A glutamate on a helix of the target, a GYD domain-containing protein from Nitrosopumilales, sits where all three CDR loops of a nanobody binder meet. The structures and binding outcomes that follow are all computed, and none has been measured.

Target: MATYGVYGSHTTEACPLNHKENRMAVIESGPLFKQAAESAGVKVLAQYHSGLEHTFLWVLDAKDAQTIETLMIQTGVTKFNALRIVPVFTFEHVIEICKKMEEQS

Starting nanobody: EVQLVESGGGLVQPGGSLTLSCAASGFSISKYVIAWYRQAPGKKRELVAFISYRLIIFYMDSVKGRFTISRDNAKNSVYLQMNSLRAEDTAVYYCAAFDALKGEASWGQGTLVTVSS

Predicted starting complex, target first:
Amino acid sequence: MATYGVYGSHTTEACPLNHKENRMAVIESGPLFKQAAESAGVKVLAQYHSGLEHTFLWVLDAKDAQTIETLMIQTGVTKFNALRIVPVFTFEHVIEICKKMEEQS
Amino acid sequence: EVQLVESGGGLVQPGGSLTLSCAASGFSISKYVIAWYRQAPGKKRELVAFISYRLIIFYMDSVKGRFTISRDNAKNSVYLQMNSLRAEDTAVYYCAAFDALKGEASWGQGTLVTVSS
Repeated sequence: MATYGVYGSHTTEACPLNHKENRMAVIESGPLFKQAAESAGVKVLAQYHSGLEHTFLWVLDAKDAQTIETLMIQTGVTKFNALRIVPVFTFEHVIEICKKMEEQS
Repeated sequence: EVQLVESGGGLVQPGGSLTLSCAASGFSISKYVIAWYRQAPGKKRELVAFISYRLIIFYMDSVKGRFTISRDNAKNSVYLQMNSLRAEDTAVYYCAAFDALKGEASWGQGTLVTVSS
């Protein structure tokens, strides 16, 4: 299991705020996403959206990035969003690494 | 009266097949998201598959390629074709209908599937 930042974006024209078909997809599949993720071995830590930038950031725990890609295709997120899937870790982890580096010197 | 009735459960050998049916009455499924859930003894209920009225289809990872969800709006029914069944598929299977706009769900009573030698 590792933590990933999933950065999504869509065009102004495709935005669920401006596009009825995409809005209905969000309404239909959105409420089930956490359950779908759990059934695929993915844990949802956070989901945040910017309507003005037309982007979102989801923080997920998963086995690997391919598991996340499959989930996003299956749940329809990729129908109108482009995604970047990036490994991330906590700032506490960064502090720990820095401390270990000082201990070795 | 809004009602969902599952049928088609039973005892089957590993590698076998079953078709579950979910028949709706008192409402039309054509505007609902229909999902199949399952609950094994001592386990939490888990989402197996769903089909939206706009035909978005999801399968949990362990059943992908083996199970197929479909809907027949004329018969007001949803089906789960289960192939290559395994012992771990043993559970009570429930269908649920979600009114996406209202956030309300209606549940069936469940049908037992047992996969055993």

Numbering runs sequentially along each chain, with no antibody scheme. The glutamate is target E28, and the binder's V33, S52, Y53 and A100 surround it. Nearby, binder F50 and F98 rest on target L32, while the binder's framework reaches target Q35, A36 and S39. Every mutation is made in the binder, and each round is compared with the baseline, the best design so far.

Problem 1. Rate V33→A as a change to predicted binding.

Solution. Harmful, most likely. In CDR1, V33 lies against target E28 and L32. Alanine probably falls short of them, though the variant has no reliable pose to confirm this. The starting design remains the baseline.

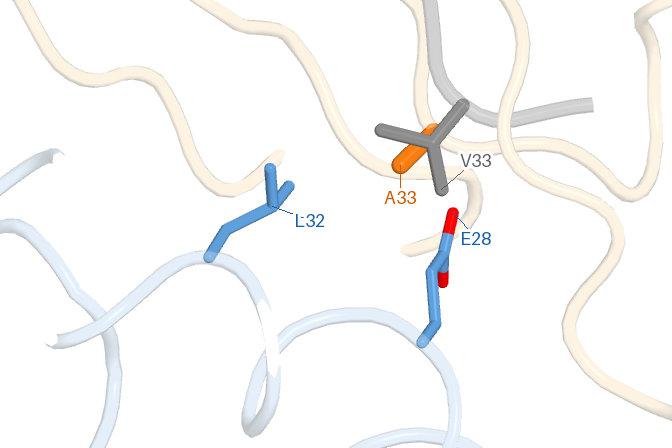
V33→A beside target E28 and L32, with the old side chain gray, the new one orange and target residues blue. Each close-up shows one of several predicted models, with close polar atoms joined by dashes; only those that persist from model to model count as bonds in the text.

Problem 2. Say we put I57→Q into the binder. Gain, loss, or no real change?

Solution. A predicted loss, so I57 stays. This CDR2 residue only grazes target Q74, yet with glutamine the binder cannot be placed with confidence. The contacts do not explain the result.

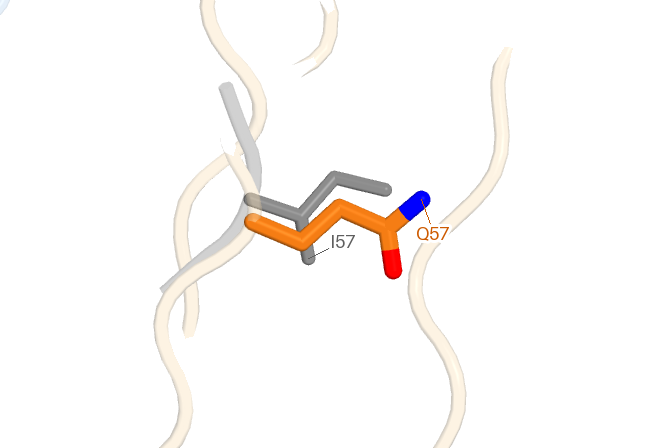
I57→Q, with no target residue close enough to be drawn.

Problem 3. Should we expect F58→Y to leave binding intact, or change it?

Solution. Change it, for the worse, in the prediction. F58 of CDR2 nestles among target A36, S39 and Q74. Tyrosine adds only a hydroxyl, but the pose becomes uncertain, suggesting little room for a polar group at the ring's tip. F58 is kept.

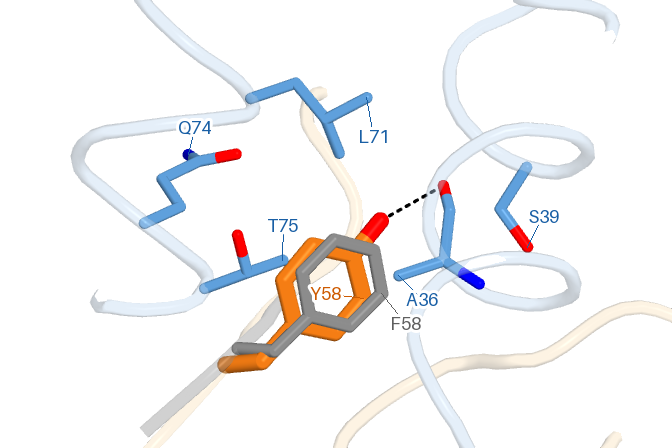
F58→Y among target A36, S39, L71, Q74 and T75.

Problem 4. Does S52→F + A100→I make the binder bind better?

Solution. No, predicted binding is far worse, and both are dropped. S52 in CDR2 hydrogen-bonds to target E28, and A100 in CDR3 touches target I27 and E28. Larger side chains may crowd the glutamate, but no dependable pose emerges, and neither mutation can be blamed alone.

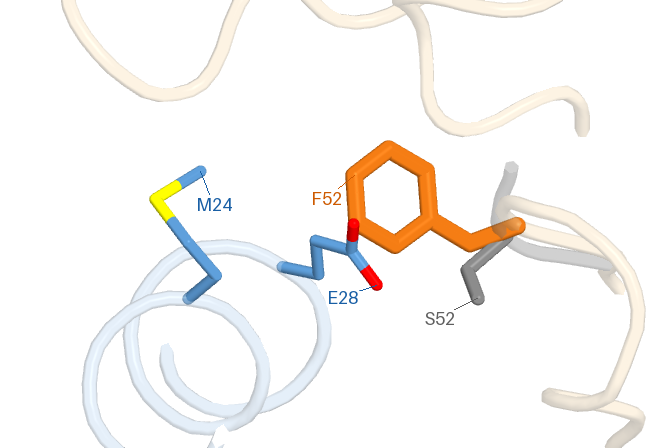
S52→F laid onto the earlier design's pose, near target M24 and E28.

Problem 5. How does I56→E rate as a modification?

Solution. Likely harmful to modelled binding, so the baseline holds. I56 in CDR2 leans on target T75, while the variant's placement is unclear. A negative charge may be unwelcome on a loop that already faces target E28.

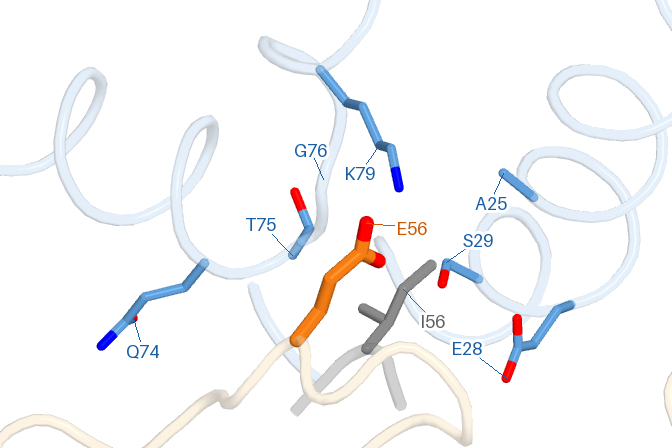
I56→E near target E28, S29, T75 and K79.

Problem 6. Suppose the binder carries F50→Q. Gain, loss, or no real change?

Solution. A large predicted loss, and F50 stays. Its ring, in CDR2, covers target L32. Glutamine yields no trustworthy pose, plausibly because a flexible polar amide is a poor partner for leucine's hydrocarbon surface.

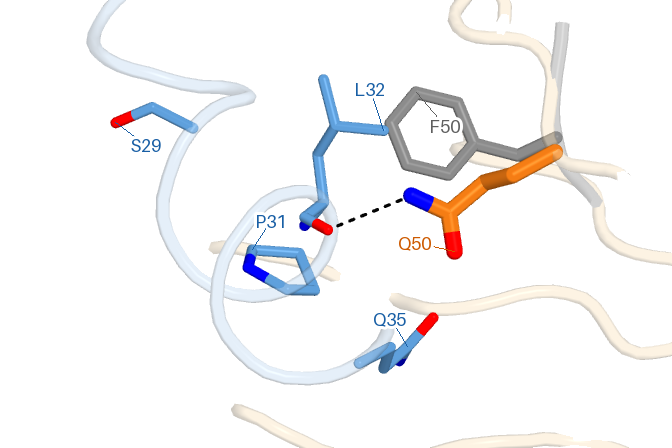
F50→Q with target S29, P31, L32 and Q35.

Problem 7. Would Y53→K leave binding intact, or change it?

Solution. Leave it about intact, as modelled. Y53 in CDR2 presses against target E28 and hydrogen-bonds to it. Lysine keeps the packing and replaces that bond with a salt bridge and a backbone hydrogen bond. The cost of stripping water from the charges may cancel their attraction. The baseline is unchanged.

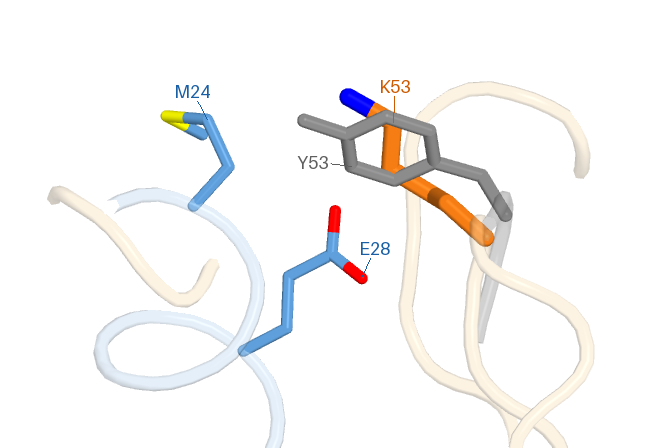
Y53→K beside target M24 and E28.

Problem 8. Does F58→L improve binding?

Solution. No, it is predicted to bind far worse and is set aside. Leucine is still hydrophobic, but no convincing pose replaces the ring's contacts with target A36, S39 and Q74. Since tyrosine also falls behind, the site seems to prefer a flat, wholly nonpolar ring.

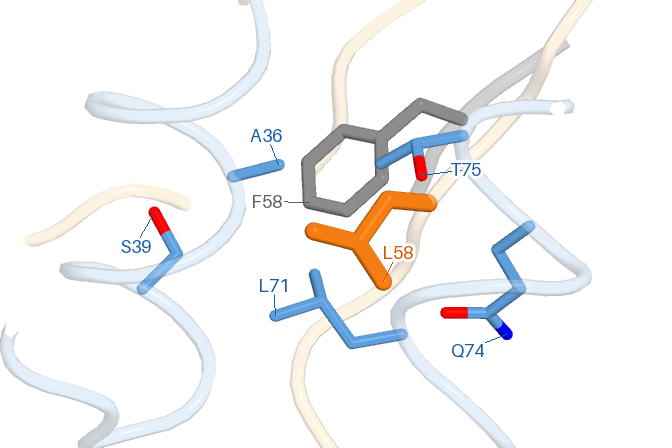
F58→L among target A36, S39, L71, Q74 and T75.

Problem 9. Rate the effect of S52→D on binding.

Solution. Most likely harmful, by the prediction, so serine remains. Its hydroxyl can donate a hydrogen bond to target E28. Aspartate ordinarily cannot, and it probably repels the glutamate too, although the variant's geometry is unresolved.

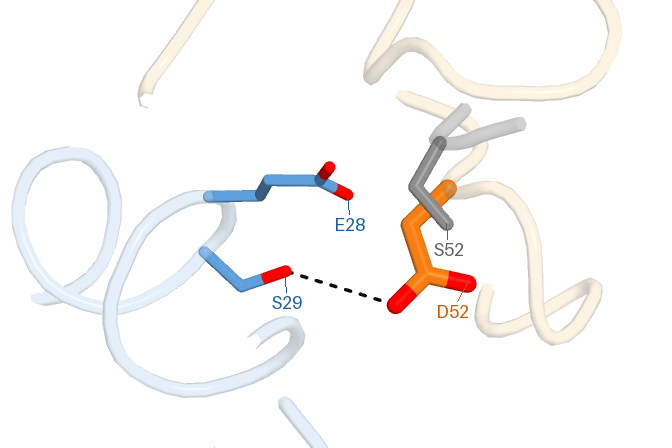
S52→D beside target E28 and S29.

Problem 10. Say we introduce L101→Y. Gain, loss, or no real change?

Solution. No real change is predicted, and L101 stays. Either side chain at this CDR3 position rests on target I27, so the ring seems to add little. Elsewhere, binder R54 gains a backbone hydrogen bond to target E28, while binder Y53 loses its bond to that residue.

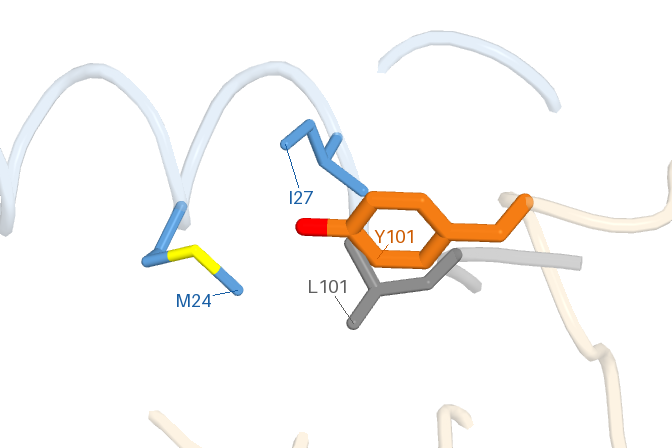
L101→Y near target M24 and I27.

Problem 11. Should we expect Y53→T to preserve binding, or change it?

Solution. Change it, greatly for the better, in the prediction. Tyrosine offers target E28 packing and a side-chain hydrogen bond. Threonine offers both and adds a bond from its backbone. Lysine also makes a backbone bond, without benefit, so the advantage may lie in pairing that bond with a short, firmly held hydroxyl. T53 enters the baseline.

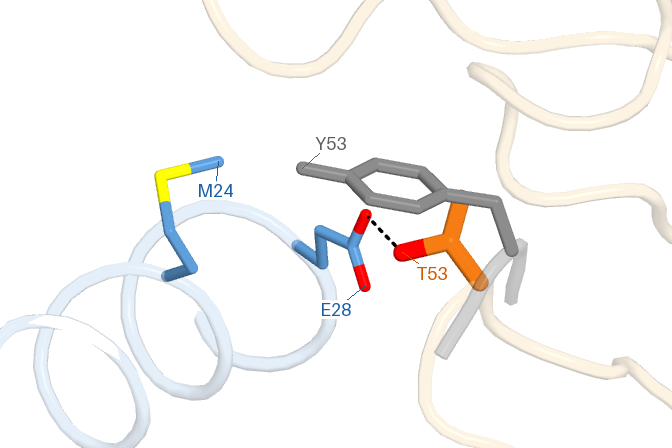
Y53→T beside target M24 and E28.

Problem 12. Does V33→Y + F50→Q strengthen binding?

Solution. No, computed binding is far worse, and neither is kept. In the baseline, V33 touches target E28 and F50 covers target L32, whereas the variant has no credible placement. F50→Q is very damaging alone in round 6 and could account for this, leaving the effect of V33→Y unknown.

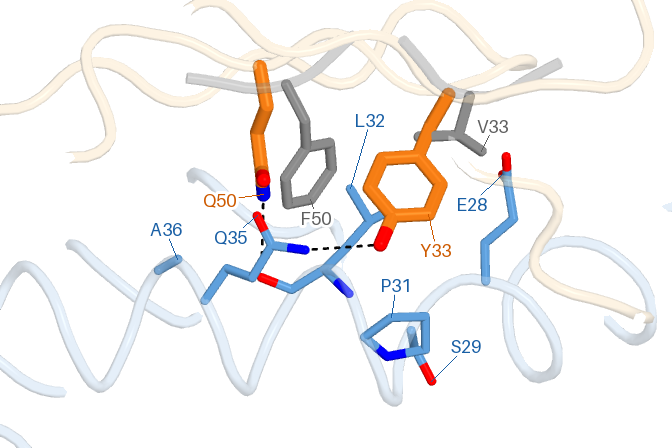
V33→Y + F50→Q near target E28, L32 and Q35.

Problem 13. How would you rate S52→T?

Solution. Beneficial to predicted binding, most likely. In the current baseline, S52 only brushes target E28 and S29. Threonine settles against that glutamate, probably because its extra methyl fills a small gap. Binder R54 loses contact with target M24, but the variant still ranks higher and becomes the baseline.

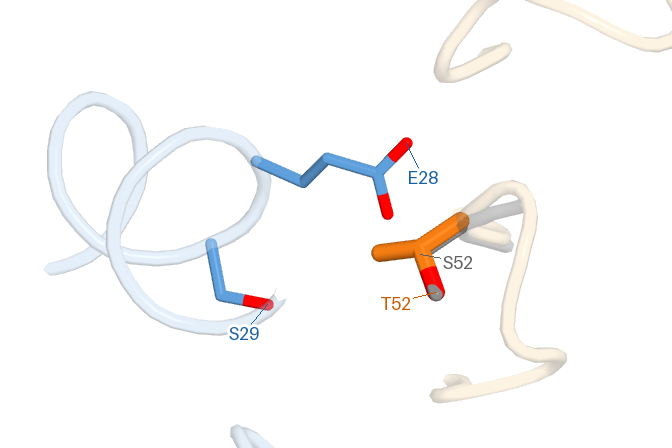
S52→T beside target E28 and S29.

Problem 14. Suppose we then make T52→V. Gain, loss, or no real change?

Solution. A large computed loss, so T52 stays. Valine has nearly threonine's shape, with a methyl in place of the hydroxyl, yet the fit against target E28 gives way to an uncertain pose. The hydroxyl appears to matter beside this charged residue, even though T52 shows no direct hydrogen bond to it.

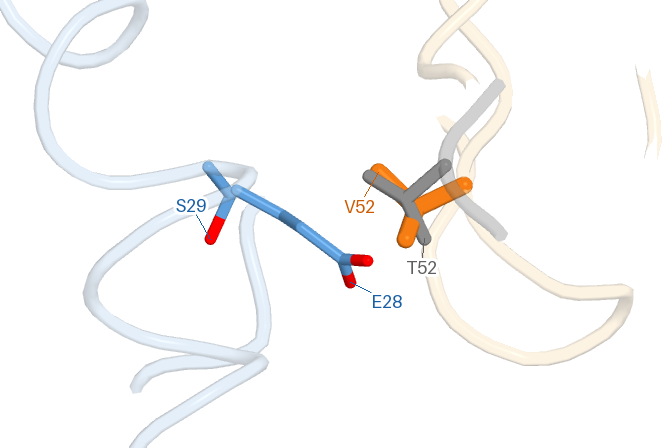
T52→V beside target E28 and S29.

Problem 15. Will F50→I + F58→T leave binding intact, or change it?

Solution. Change it, much for the worse, as modelled. F50 covers target L32, and F58 now meets target A36, S39, L71 and Q74. Smaller, branched side chains presumably cannot span that surface, and no reliable pose results. Their separate effects are unknown, and the baseline keeps both rings.

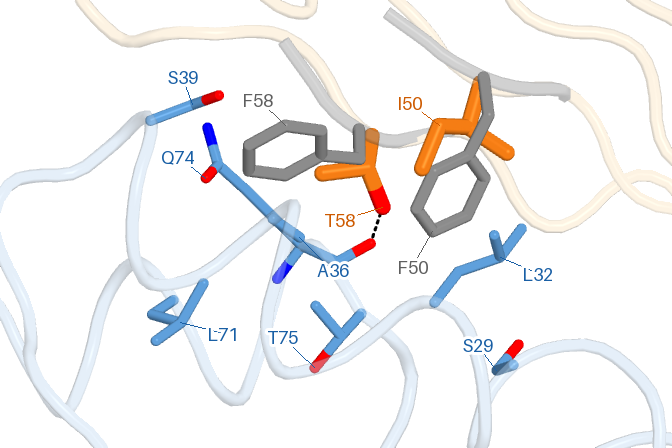
F50→I + F58→T with target L32, A36, S39, L71 and Q74.

Problem 16. Does R54→Q make the binder bind better?

Solution. No, predicted binding stays about the same. R54 in CDR2 lies against target E21 and forms a salt bridge with it. Glutamine instead hydrogen-bonds to that residue's backbone, which suggests that a neutral polar contact can stand in for the charge pair. R54 is retained.

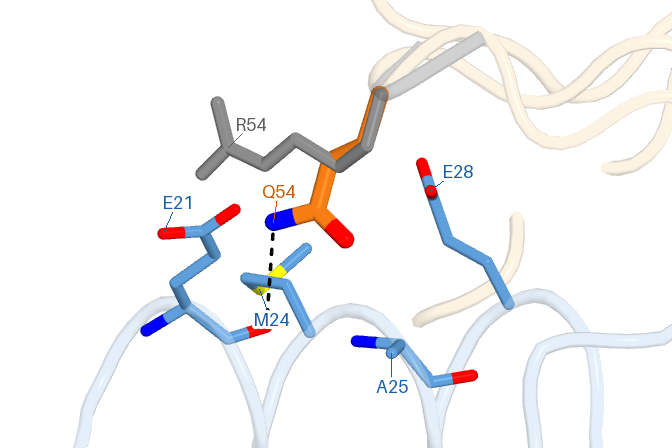
R54→Q near target E21, M24, A25 and E28.

Problem 17. Rate I34→L + F50→Y as a modification.

Solution. Most likely beneficial, by the prediction, and both join the baseline. Position 34 in CDR1 has no lasting contact with the target before or after, and Y50 preserves the aromatic cover on target L32. Elsewhere, binder Y59 gains a backbone hydrogen bond to target Q74, and binder I56 loses touch with target G76. CDR2 may have shifted slightly, but neither mutation can be credited alone.

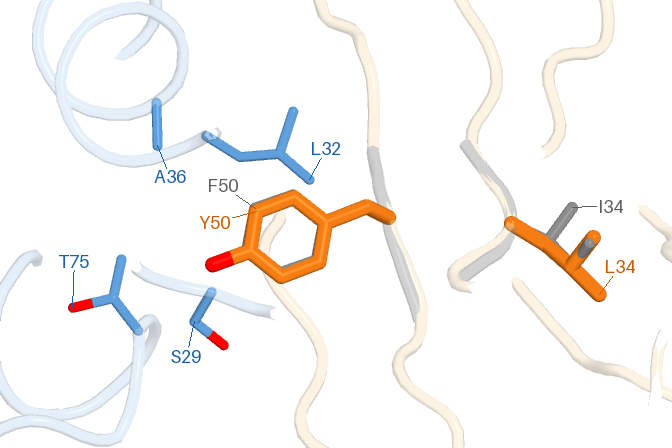
I34→L + F50→Y with target S29, L32, A36 and T75.

Problem 18. Say we build in I56→N. Gain, loss, or no real change?

Solution. No real change in computed binding, so I56 stays. Its packing against target T75 and K79 is exchanged for a hydrogen bond from asparagine to that lysine. Polarity seems acceptable here, which points to charge or length as glutamate's trouble in round 5, though the baselines differ.

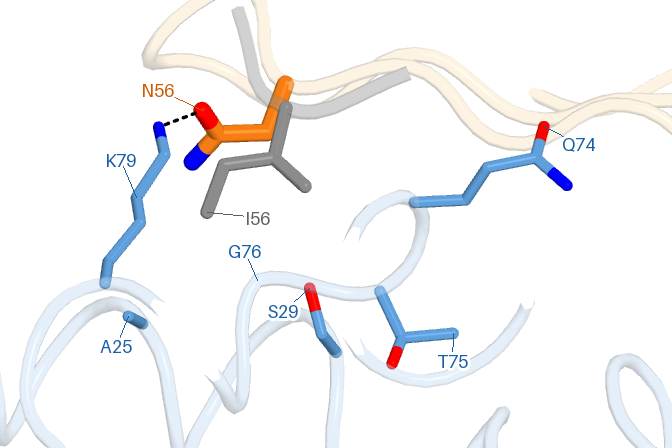
I56→N near target T75, G76 and K79.

Problem 19. Should we expect T52→S + Y59→W to leave binding intact, or change it?

Solution. Change it, for the worse, in the prediction. In CDR2, W59 keeps the backbone hydrogen bond to target Q74 and adds packing there, while serine largely gives up threonine's contact with target E28. Round 13 makes T52→S the likelier cause, but tryptophan is never tested alone. Neither is carried forward.

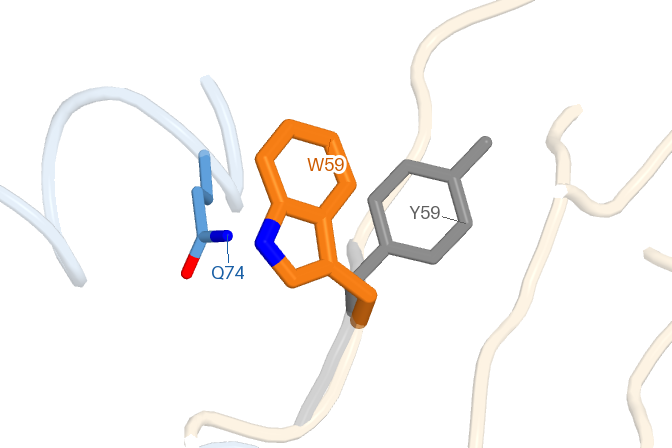
Y59→W beside target Q74.

The best design overall is the baseline from round 17, which carries I34→L + F50→Y + S52→T + Y53→T. It ranks far above the start in predicted binding, and its interface is modelled with confidence.

Final nanobody: EVQLVESGGGLVQPGGSLTLSCAASGFSISKYVLAWYRQAPGKKRELVAYITTRLIIFYMDSVKGRFTISRDNAKNSVYLQMNSLRAEDTAVYYCAAFDALKGEASWGQGTLVTVSS

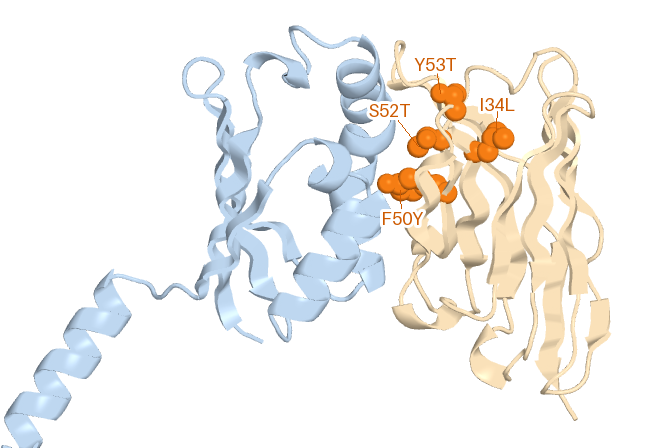
The whole final complex, with the target pale blue, the binder pale orange and side chains that differ from the start as orange spheres.

Around target E28, the predictions favor small hydroxyl-bearing side chains: threonine at binder position 53 for side-chain and backbone hydrogen bonds, and threonine at 52 for close packing, with valine preferred to alanine at 33. Farther along the helix they favor aromatic rings, with phenylalanine or tyrosine at binder 50 over target L32, and phenylalanine at 58 against target A36, S39, L71 and Q74. The evidence for Y50 comes only in company with L34.

The binder's positions 54, 56 and 101 look more forgiving, accepting glutamine, asparagine and tyrosine respectively. Binder F98 also covers target L32, and the framework's Y37, K44, L47, M60 and D61 meet the target from Q35 to S39, but no round tests their preferences.

The predictions argue against an acid at binder 52 or 56, valine at 52, glutamine at 50 or 57, tyrosine or leucine at 58, and added bulk at 52 and 100 together. They favor a binder that holds the target's glutamate with compact, neutral polar groups and covers the neighboring hydrophobic surface with well-fitted rings.